# Substitutions in an antibody Fv against an S4 domain protein

The Fv covered a mixed surface on its target, an RNA-binding S4 domain protein from Actinomycetaceae. The patch ran from a helix bearing glutamates, across a tryptophan, to arginine-bearing strands and a short turn containing an asparagine. All structures and effects on binding described here were computed, and none was measured.

Target sequence: MIEEFDVRLPIQLGQFVKLAGLTETGGQAREVIQEGWVRVNNEINTHRSAKLADGDVVDVRYPNGPRLMARVCEA

Starting Fv: VH: QVQLVQSGAEVKKPGASVKVSCKASGYTFTYGDMHWVRQAPGQRLEWMGWINLDIGKPRYSQKFQDRVTITRDTSTTTAYMELSSLRSEDTAVYYCALFRPADGNTVVNIWGQGTMVTVSS VL: DIVMTQSPDSLAVSLGERATINCKSSQSYEGQPILRKLVAWYQQKPGQPPNLLIYWLSTRASGVPDRFSGSGSGTDFTLTISSLQAEDVAVYYCHQVLPGTATFGGGTKVEIK

Backbone model:
Amino acid sequence: MIEEFDVRLPIQLGQFVKLAGLTETGGQAREVIQEGWVRVNNEINTHRSAKLADGDVVDVRYPNGPRLMARVCEA
Amino acid sequence: QVQLVQSGAEVKKPGASVKVSCKASGYTFTYGDMHWVRQAPGQRLEWMGWINLDIGKPRYSQKFQDRVTITRDTSTTTAYMELSSLRSEDTAVYYCALFRPADGNTVVNIWGQGTMVTVSS
Amino acid sequence: DIVMTQSPDSLAVSLGERATINCKSSQSYEGQPILRKLVAWYQQKPGQPPNLLIYWLSTRASGVPDRFSGSGSGTDFTLTISSLQAEDVAVYYCHQVLPGTATFGGGTKVEIK
């Protein structure tokens, strides 16, 4: 099951990746996003400032590692 | 079921270039990183670079960045590594390797068979 | 680039005994426990490409016997073979992948004593 996170919108991709614990810091989130390891709704997104919408699924795919997934839910 | 098949062995003279191909079968070239790793006879594994198969952006080891070019062609599901200005020290087996996560706690970690490149006068 | 310093260079162990291989990364990721998990271990036999044993720091790859285990904290990582078998004679490599870069350790040749 994909874990859901209640957030105030708008929220940026980098902020959500950190908030949902898919990385630990904003610097890590930026690096992981820019490396092309992050998808939003199954589409690559390399822009940490991209704005997410209610229901968006964020997916971090670590090489030699797991897929970590979270869903945006408007609070 | 994914297999990586590399081009055949090459013999080159110093100063030439070599381009090694790595064809993926049973796989759509839409996600994962394709790495290039070499190993001189009796020596350690040495990472040369990778290409993100989705966005087509390469990353290079600092040691090789001036001489290596990594590319991919999604229509033929083939990745390429080209090494220029060859020296005798570049004699090695060159591997491609696909690293991608799978669902759950599984991964795809597949290596090509290796391509021997010999550089001699 | 990151340097992975692997020790020992070679190791002779009796059948059924424990083998321990260490790797140290030049890059500290304290407070970044997810990025520290991007460590893998490979086994390589002569004339073959490397074979994944351990990924995500401590997860065994499919088909890998449970005598292989990985662990680590900070910059220090360990591969343990709890009861060495004849088929475990090989060279072992640690490997770290991080955003923008990757590095192998120097390798450890494991032999039967």

Numbering is sequential along each chain. Binder residues are marked VH or VL, and residues without a chain label belong to the target. Each mutant was built from and compared with the reference, the best design up to that point, which was initially the starting Fv.

## VH alanine 102 to leucine and VL glycine 100 to proline

VH Ala102 in CDR-H3 grazed Arg67, and VL Gly100 in CDR-L3 made a backbone hydrogen bond to Glu35. With both replaced, predicted binding was essentially unchanged, and the pair was dropped. The leucine still only brushed Arg67. The proline, which has no amide hydrogen, lost the bond and sat loosely by Glu31 and Glu35.

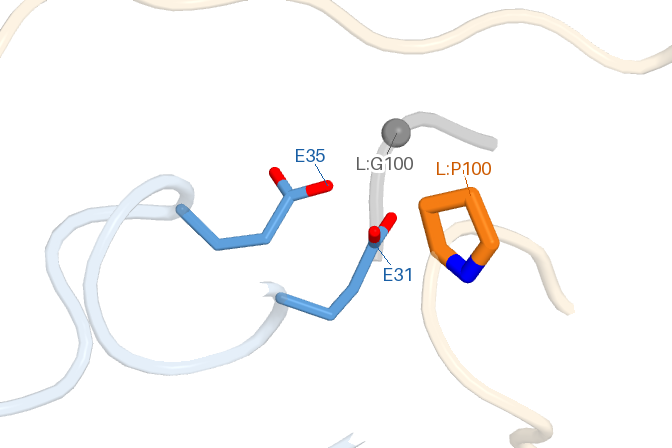
VL glycine 100 to proline beside Glu31 and Glu35, with the old residue gray, the new one orange and target residues blue. In every panel, a dashed line is a polar contact in that particular model; the discussion ignores those that don't recur across predictions.

## VL proline 99 to asparagine

VL Pro99 in CDR-L3 rested against Glu31 and Trp37. The asparagine mutant was predicted to bind far worse. The new residue found no lasting contact, and hydrogen bonds from VH Asp33 to Trp37 and VH Asn52 to the Glu35 backbone disappeared. The proline ring probably provided both a nonpolar face and a constrained loop shape, neither of which asparagine could supply.

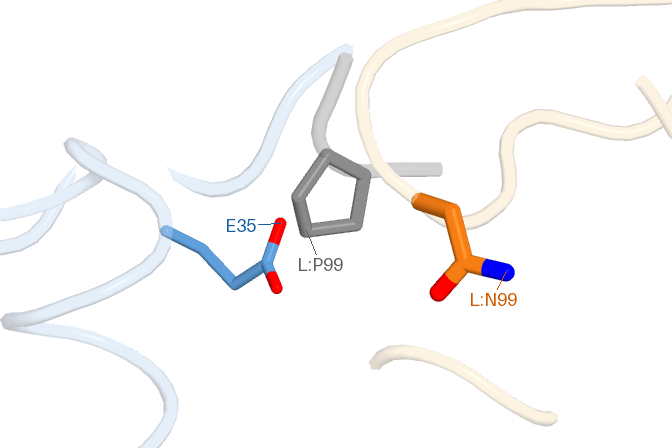
VL proline 99 to asparagine near Glu35, with the old binder superimposed on the new pose.

## VL leucine 38 to tyrosine

VL Leu38 in CDR-L1 leaned on Tyr62. Tyrosine was expected neither to help nor to hurt, so leucine stayed. The ring kept the Tyr62 contact, while VL Ile34 came away from Thr23 and Tyr62. The site seemed to accommodate extra bulk without profiting from it.

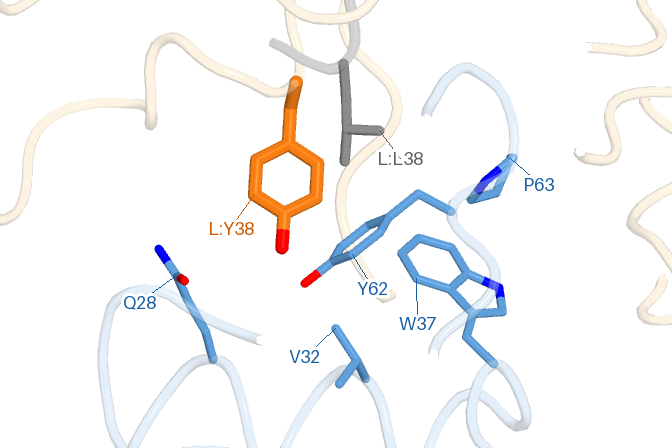
VL leucine 38 to tyrosine among Gln28, Val32, Trp37, Tyr62 and Pro63.

## VL tryptophan 56 to leucine

VL Trp56 in CDR-L2 lay across Tyr62, Gly65 and Pro66 and shared a backbone hydrogen bond with Asn64. Leucine was predicted to diminish binding. It retained only the Pro66 contact, and the binder shifted on the target. The broad indole probably spanned this turn in a way that a smaller, branched side chain could not.

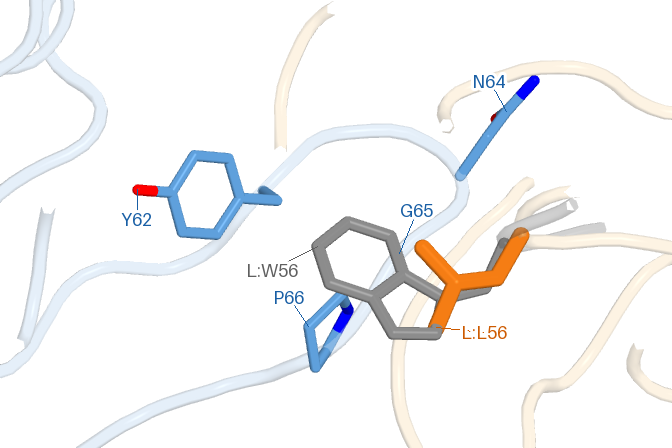
VL tryptophan 56 to leucine with Tyr62, Asn64, Gly65 and Pro66.

## VH arginine 59 to tyrosine

VH Arg59 in CDR-H2 lay along Glu35 and formed a salt bridge with it. Predicted binding was weaker with tyrosine. The new side chain still touched Glu35 and hydrogen-bonded to it, which suggested that the missing positive charge was the main cost.

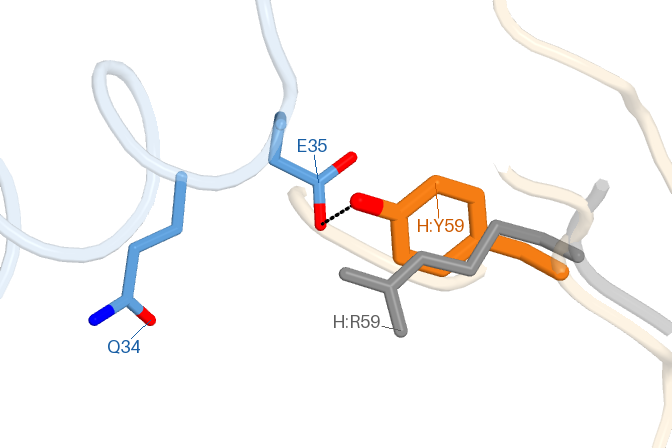
VH arginine 59 to tyrosine beside Gln34 and Glu35.

## VH alanine 102 to serine

VH Ala102 had only its glancing contact with Arg67. Serine was predicted to boost binding, and this mutant became the reference. A hydrogen bond appeared between the backbones of VH Ser102 and Gly65, although VH Pro101 left Arg67 and VH Tyr31 eased off Arg61. Since the new bond did not involve the hydroxyl, serine may have acted by favoring a loop conformation that met the target's turn.

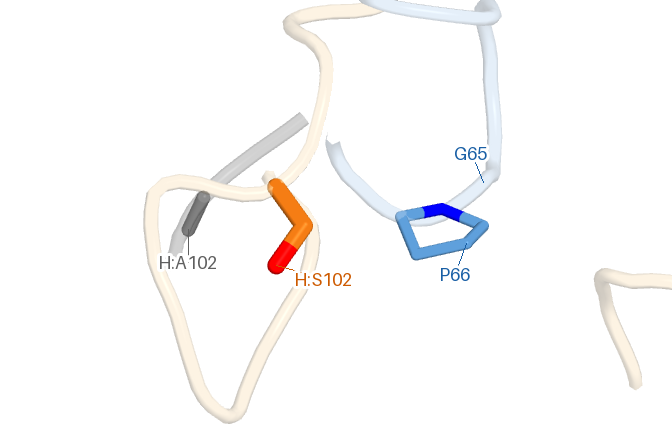
VH alanine 102 to serine beside Gly65 and Pro66.

## VL leucine 98 to glycine

VL Leu98 in CDR-L3 just reached Trp37. Glycine was predicted to destabilize the complex. Its own contact remained marginal, but neighboring VL Pro99 lost its hold on Trp37. The leucine may therefore have supported the loop that presented the proline.

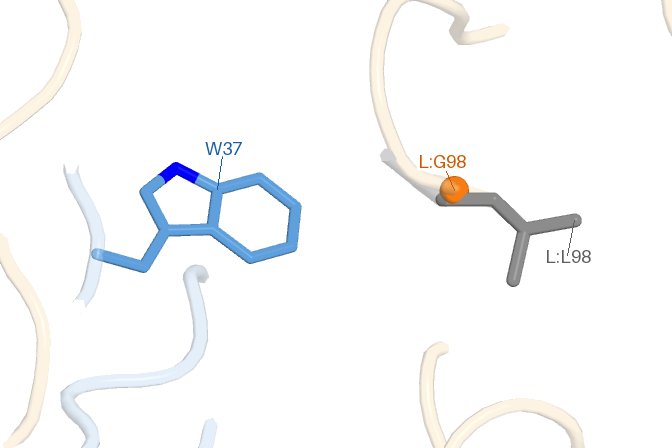
VL leucine 98 to glycine near Trp37.

## VH phenylalanine 99 to tryptophan and VL tryptophan 56 to phenylalanine

In this reference, VH Phe99 in CDR-H3 lightly touched Asn64, while VL Trp56 covered Tyr62, Gly65 and Pro66 and bonded to the Asn64 backbone. The exchange was expected to hurt. VH Trp99 gained no firmer contact, VL Phe56 held the turn but lost Tyr62, and the bond from VH Ser102 to Gly65 disappeared. Either change in ring size could have been responsible.

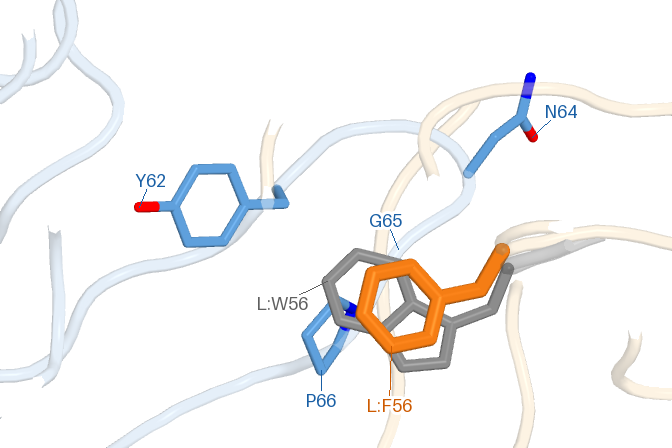
VL tryptophan 56 to phenylalanine with Tyr62, Asn64, Gly65 and Pro66.

## VH arginine 59 to glutamine

VH Arg59 still formed its salt bridge with Glu35. With glutamine, predicted binding was much weaker. Like tyrosine, glutamine kept contact with Glu35 and offered a neutral hydrogen bond. That two such different uncharged residues both fell short pointed to charge pairing as the useful feature.

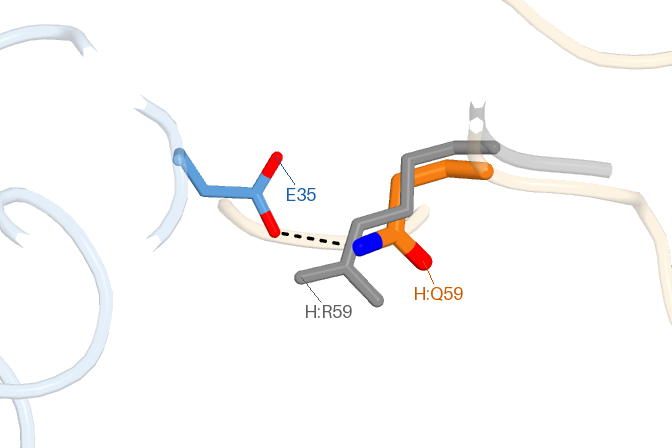
VH arginine 59 to glutamine beside Glu35.

## VH tyrosine 31 to arginine and VL glutamine 32 to glycine

VH Tyr31 in CDR-H1 skimmed Arg39 and Arg61, and VL Gln32 in CDR-L1 hydrogen-bonded to Gln28. The double mutant was predicted to bind better and became the reference. The contacts did not explain this: VH Arg31 brought positive charge near both target arginines, while VL Gly32 gave up the hydrogen bond and only grazed Glu24 and Gln28. Neither substitution was tested alone.

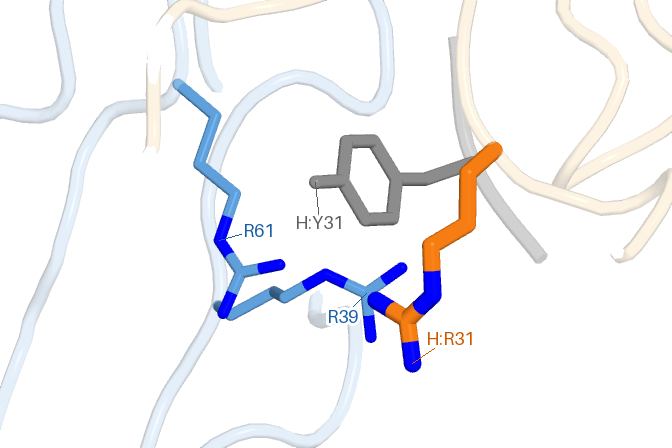
VH tyrosine 31 to arginine near Arg39 and Arg61.

## VH phenylalanine 99 to leucine and VL leucine 98 to glycine

VH Phe99 now sat against Asn64, and VL Leu98 remained at the edge of Trp37. Together the substitutions were predicted to diminish binding greatly. VH Leu99 scarcely reached Pro63 and Asn64, and VL Gly98 stayed marginal to Trp37. Backbone hydrogen bonds from VH Arg100 to Asn64 and VH Ser102 to Gly65 were lost. Removing bulk from CDR-H3 and CDR-L3 at once may have loosened both loops.

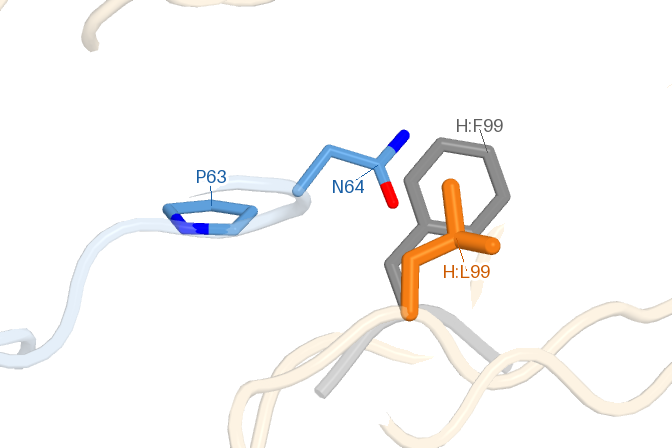
VH phenylalanine 99 to leucine beside Pro63 and Asn64.

## VH arginine 31 to phenylalanine and VH aspartate 33 to leucine

In CDR-H1, VH Arg31 lay near Arg39 and Arg61, and VH Asp33 hydrogen-bonded to Trp37. This mutant was predicted to bind worse. Phenylalanine removed the like charge but made little contact, and leucine traded the Trp37 bond for contact with Pro63. The CDR-H3 backbone bonds also vanished. These polar losses may have outweighed any electrostatic relief, though the substitutions could not be judged separately.

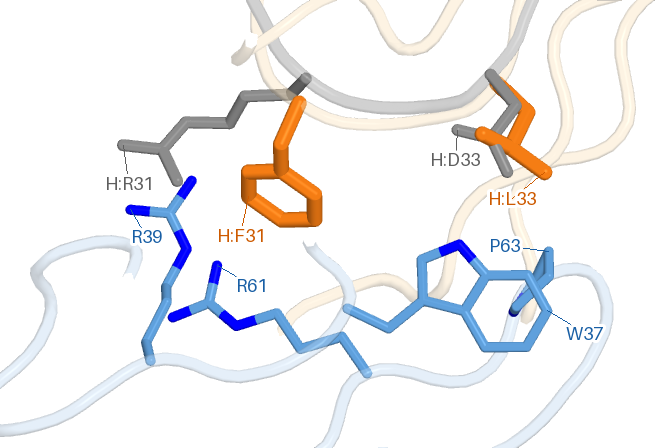
VH arginine 31 to phenylalanine and VH aspartate 33 to leucine with Trp37, Arg39, Arg61 and Pro63.

## VH phenylalanine 99 to leucine

VH Phe99, resting on Asn64, was this time replaced alone. Leucine was predicted to destabilize the complex, though less than when paired with VL Gly98. It again made only slight contact with Pro63 and Asn64, and VH Arg100, VH Ser102 and VH Asn109 lost their hydrogen bonds to the turn. Taken with the tryptophan-containing mutant, this suggested that a phenyl ring was well sized to seat CDR-H3.

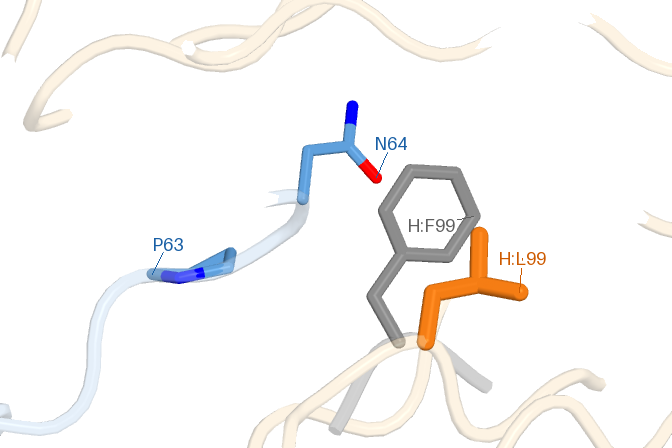
VH phenylalanine 99 to leucine with Pro63 and Asn64.

## VL proline 33 to lysine

VL Pro33 in CDR-L1 lay against Glu24. Lysine left predicted binding about the same and was not kept. It made a backbone hydrogen bond to Glu24 but no salt bridge, so one modest contact apparently replaced another.

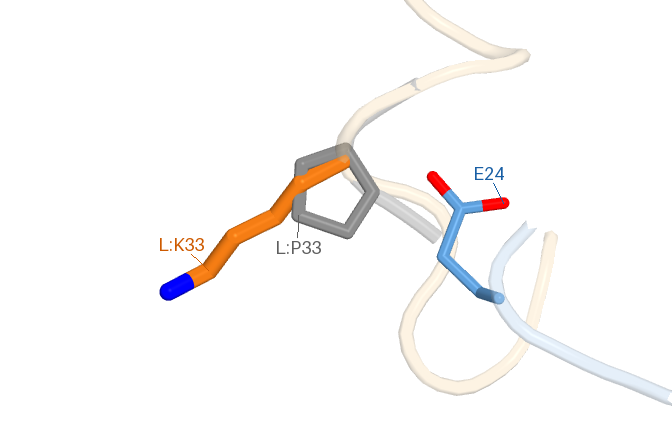
VL proline 33 to lysine beside Glu24.

## VH arginine 31 to tryptophan and VH valine 108 to leucine

VH Arg31 was close to Arg39 and Arg61, and VH Val108 in CDR-H3 brushed Asn64. The pair was expected to hurt. Tryptophan settled against both arginines and leucine remained peripheral, while VH Arg100 lost its backbone bond to Asn64. The added aromatic contact may not have offset a disturbance of CDR-H3, which either substitution could have caused.

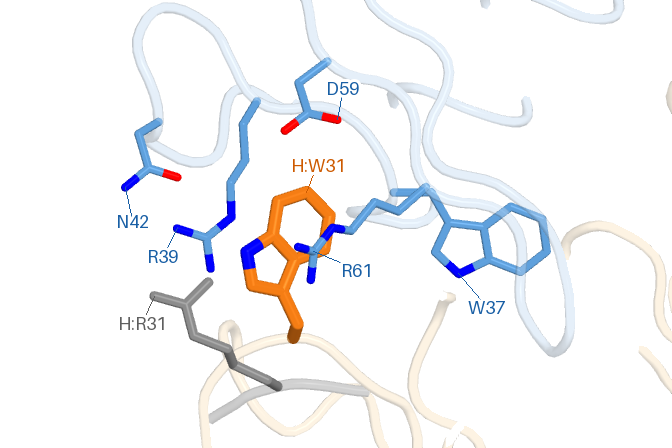
VH arginine 31 to tryptophan among Trp37, Arg39, Asn42, Asp59 and Arg61.

## VL arginine 36 to glycine

VL Arg36 in CDR-L1 had no persistent contact with the target. Glycine was predicted to stabilize the complex, and this mutant became the reference. The glycine made no lasting contact either, but nearby VL Ile34 gained contact with Leu22 and a backbone hydrogen bond to Glu24. Greater backbone freedom probably let the loop settle more closely.

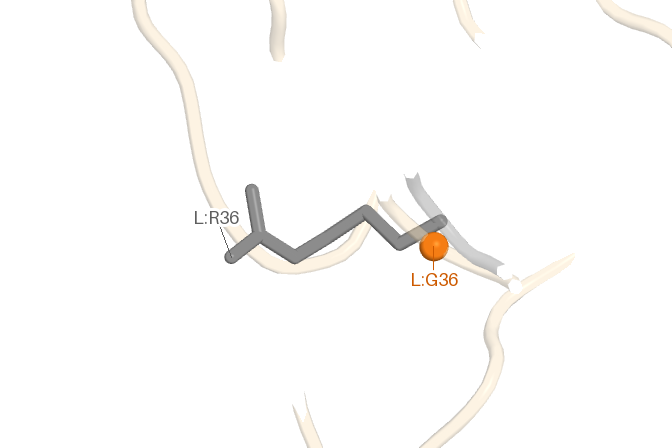
VL arginine 36 to glycine, with no target residue near enough to be drawn.

## The resulting Fv

The best design combined VH tyrosine 31 to arginine, VH alanine 102 to serine, VL glutamine 32 to glycine and VL arginine 36 to glycine. It was predicted to bind far better than the starting Fv, and its interface was modelled with confidence.

Final Fv: VH: QVQLVQSGAEVKKPGASVKVSCKASGYTFTRGDMHWVRQAPGQRLEWMGWINLDIGKPRYSQKFQDRVTITRDTSTTTAYMELSSLRSEDTAVYYCALFRPSDGNTVVNIWGQGTMVTVSS VL: DIVMTQSPDSLAVSLGERATINCKSSQSYEGGPILGKLVAWYQQKPGQPPNLLIYWLSTRASGVPDRFSGSGSGTDFTLTISSLQAEDVAVYYCHQVLPGTATFGGGTKVEIK

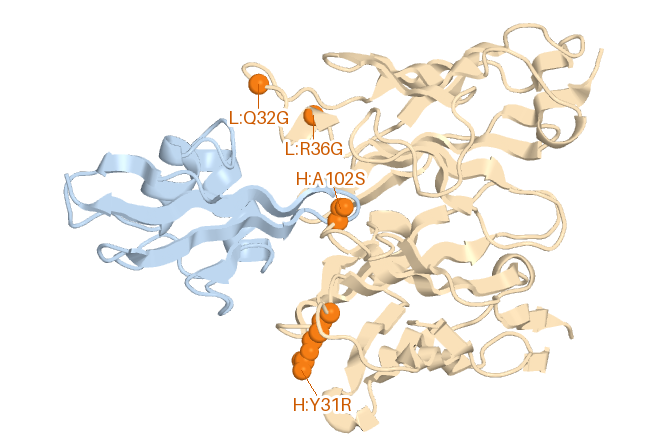
The whole final complex, with the target pale blue, the binder pale orange and side chains that differ from the start as orange spheres.

## What this target wants from a binder

At the target's helix, the predictions favored a positive arginine at VH 59 opposite Glu35 and a proline at VL 99 against Glu31 and Trp37, with leucine beside it at VL 98. At the turn around Asn64, they favored a broad tryptophan at VL 56, phenylalanine at VH 99 and a small serine at VH 102, whose backbone met Gly65. Near Leu22 and Glu24, they favored glycine at VL 36, apparently to help position the nonpolar VL Ile34. Support for VH Arg31, VH Asp33 and VL Gly32 came only from paired substitutions and was less certain.

The predictions argued against neutralizing VH 59, shrinking the aromatic residues at the turn, or putting asparagine at VL 99. Glycine was no general remedy, since it was expected to hurt at VL 98, and larger side chains at VL 33 and VL 38 brought no predicted gain. Overall, the predictions favored keeping the existing anchors and adjusting the loops around them so that their backbones could bond to the target.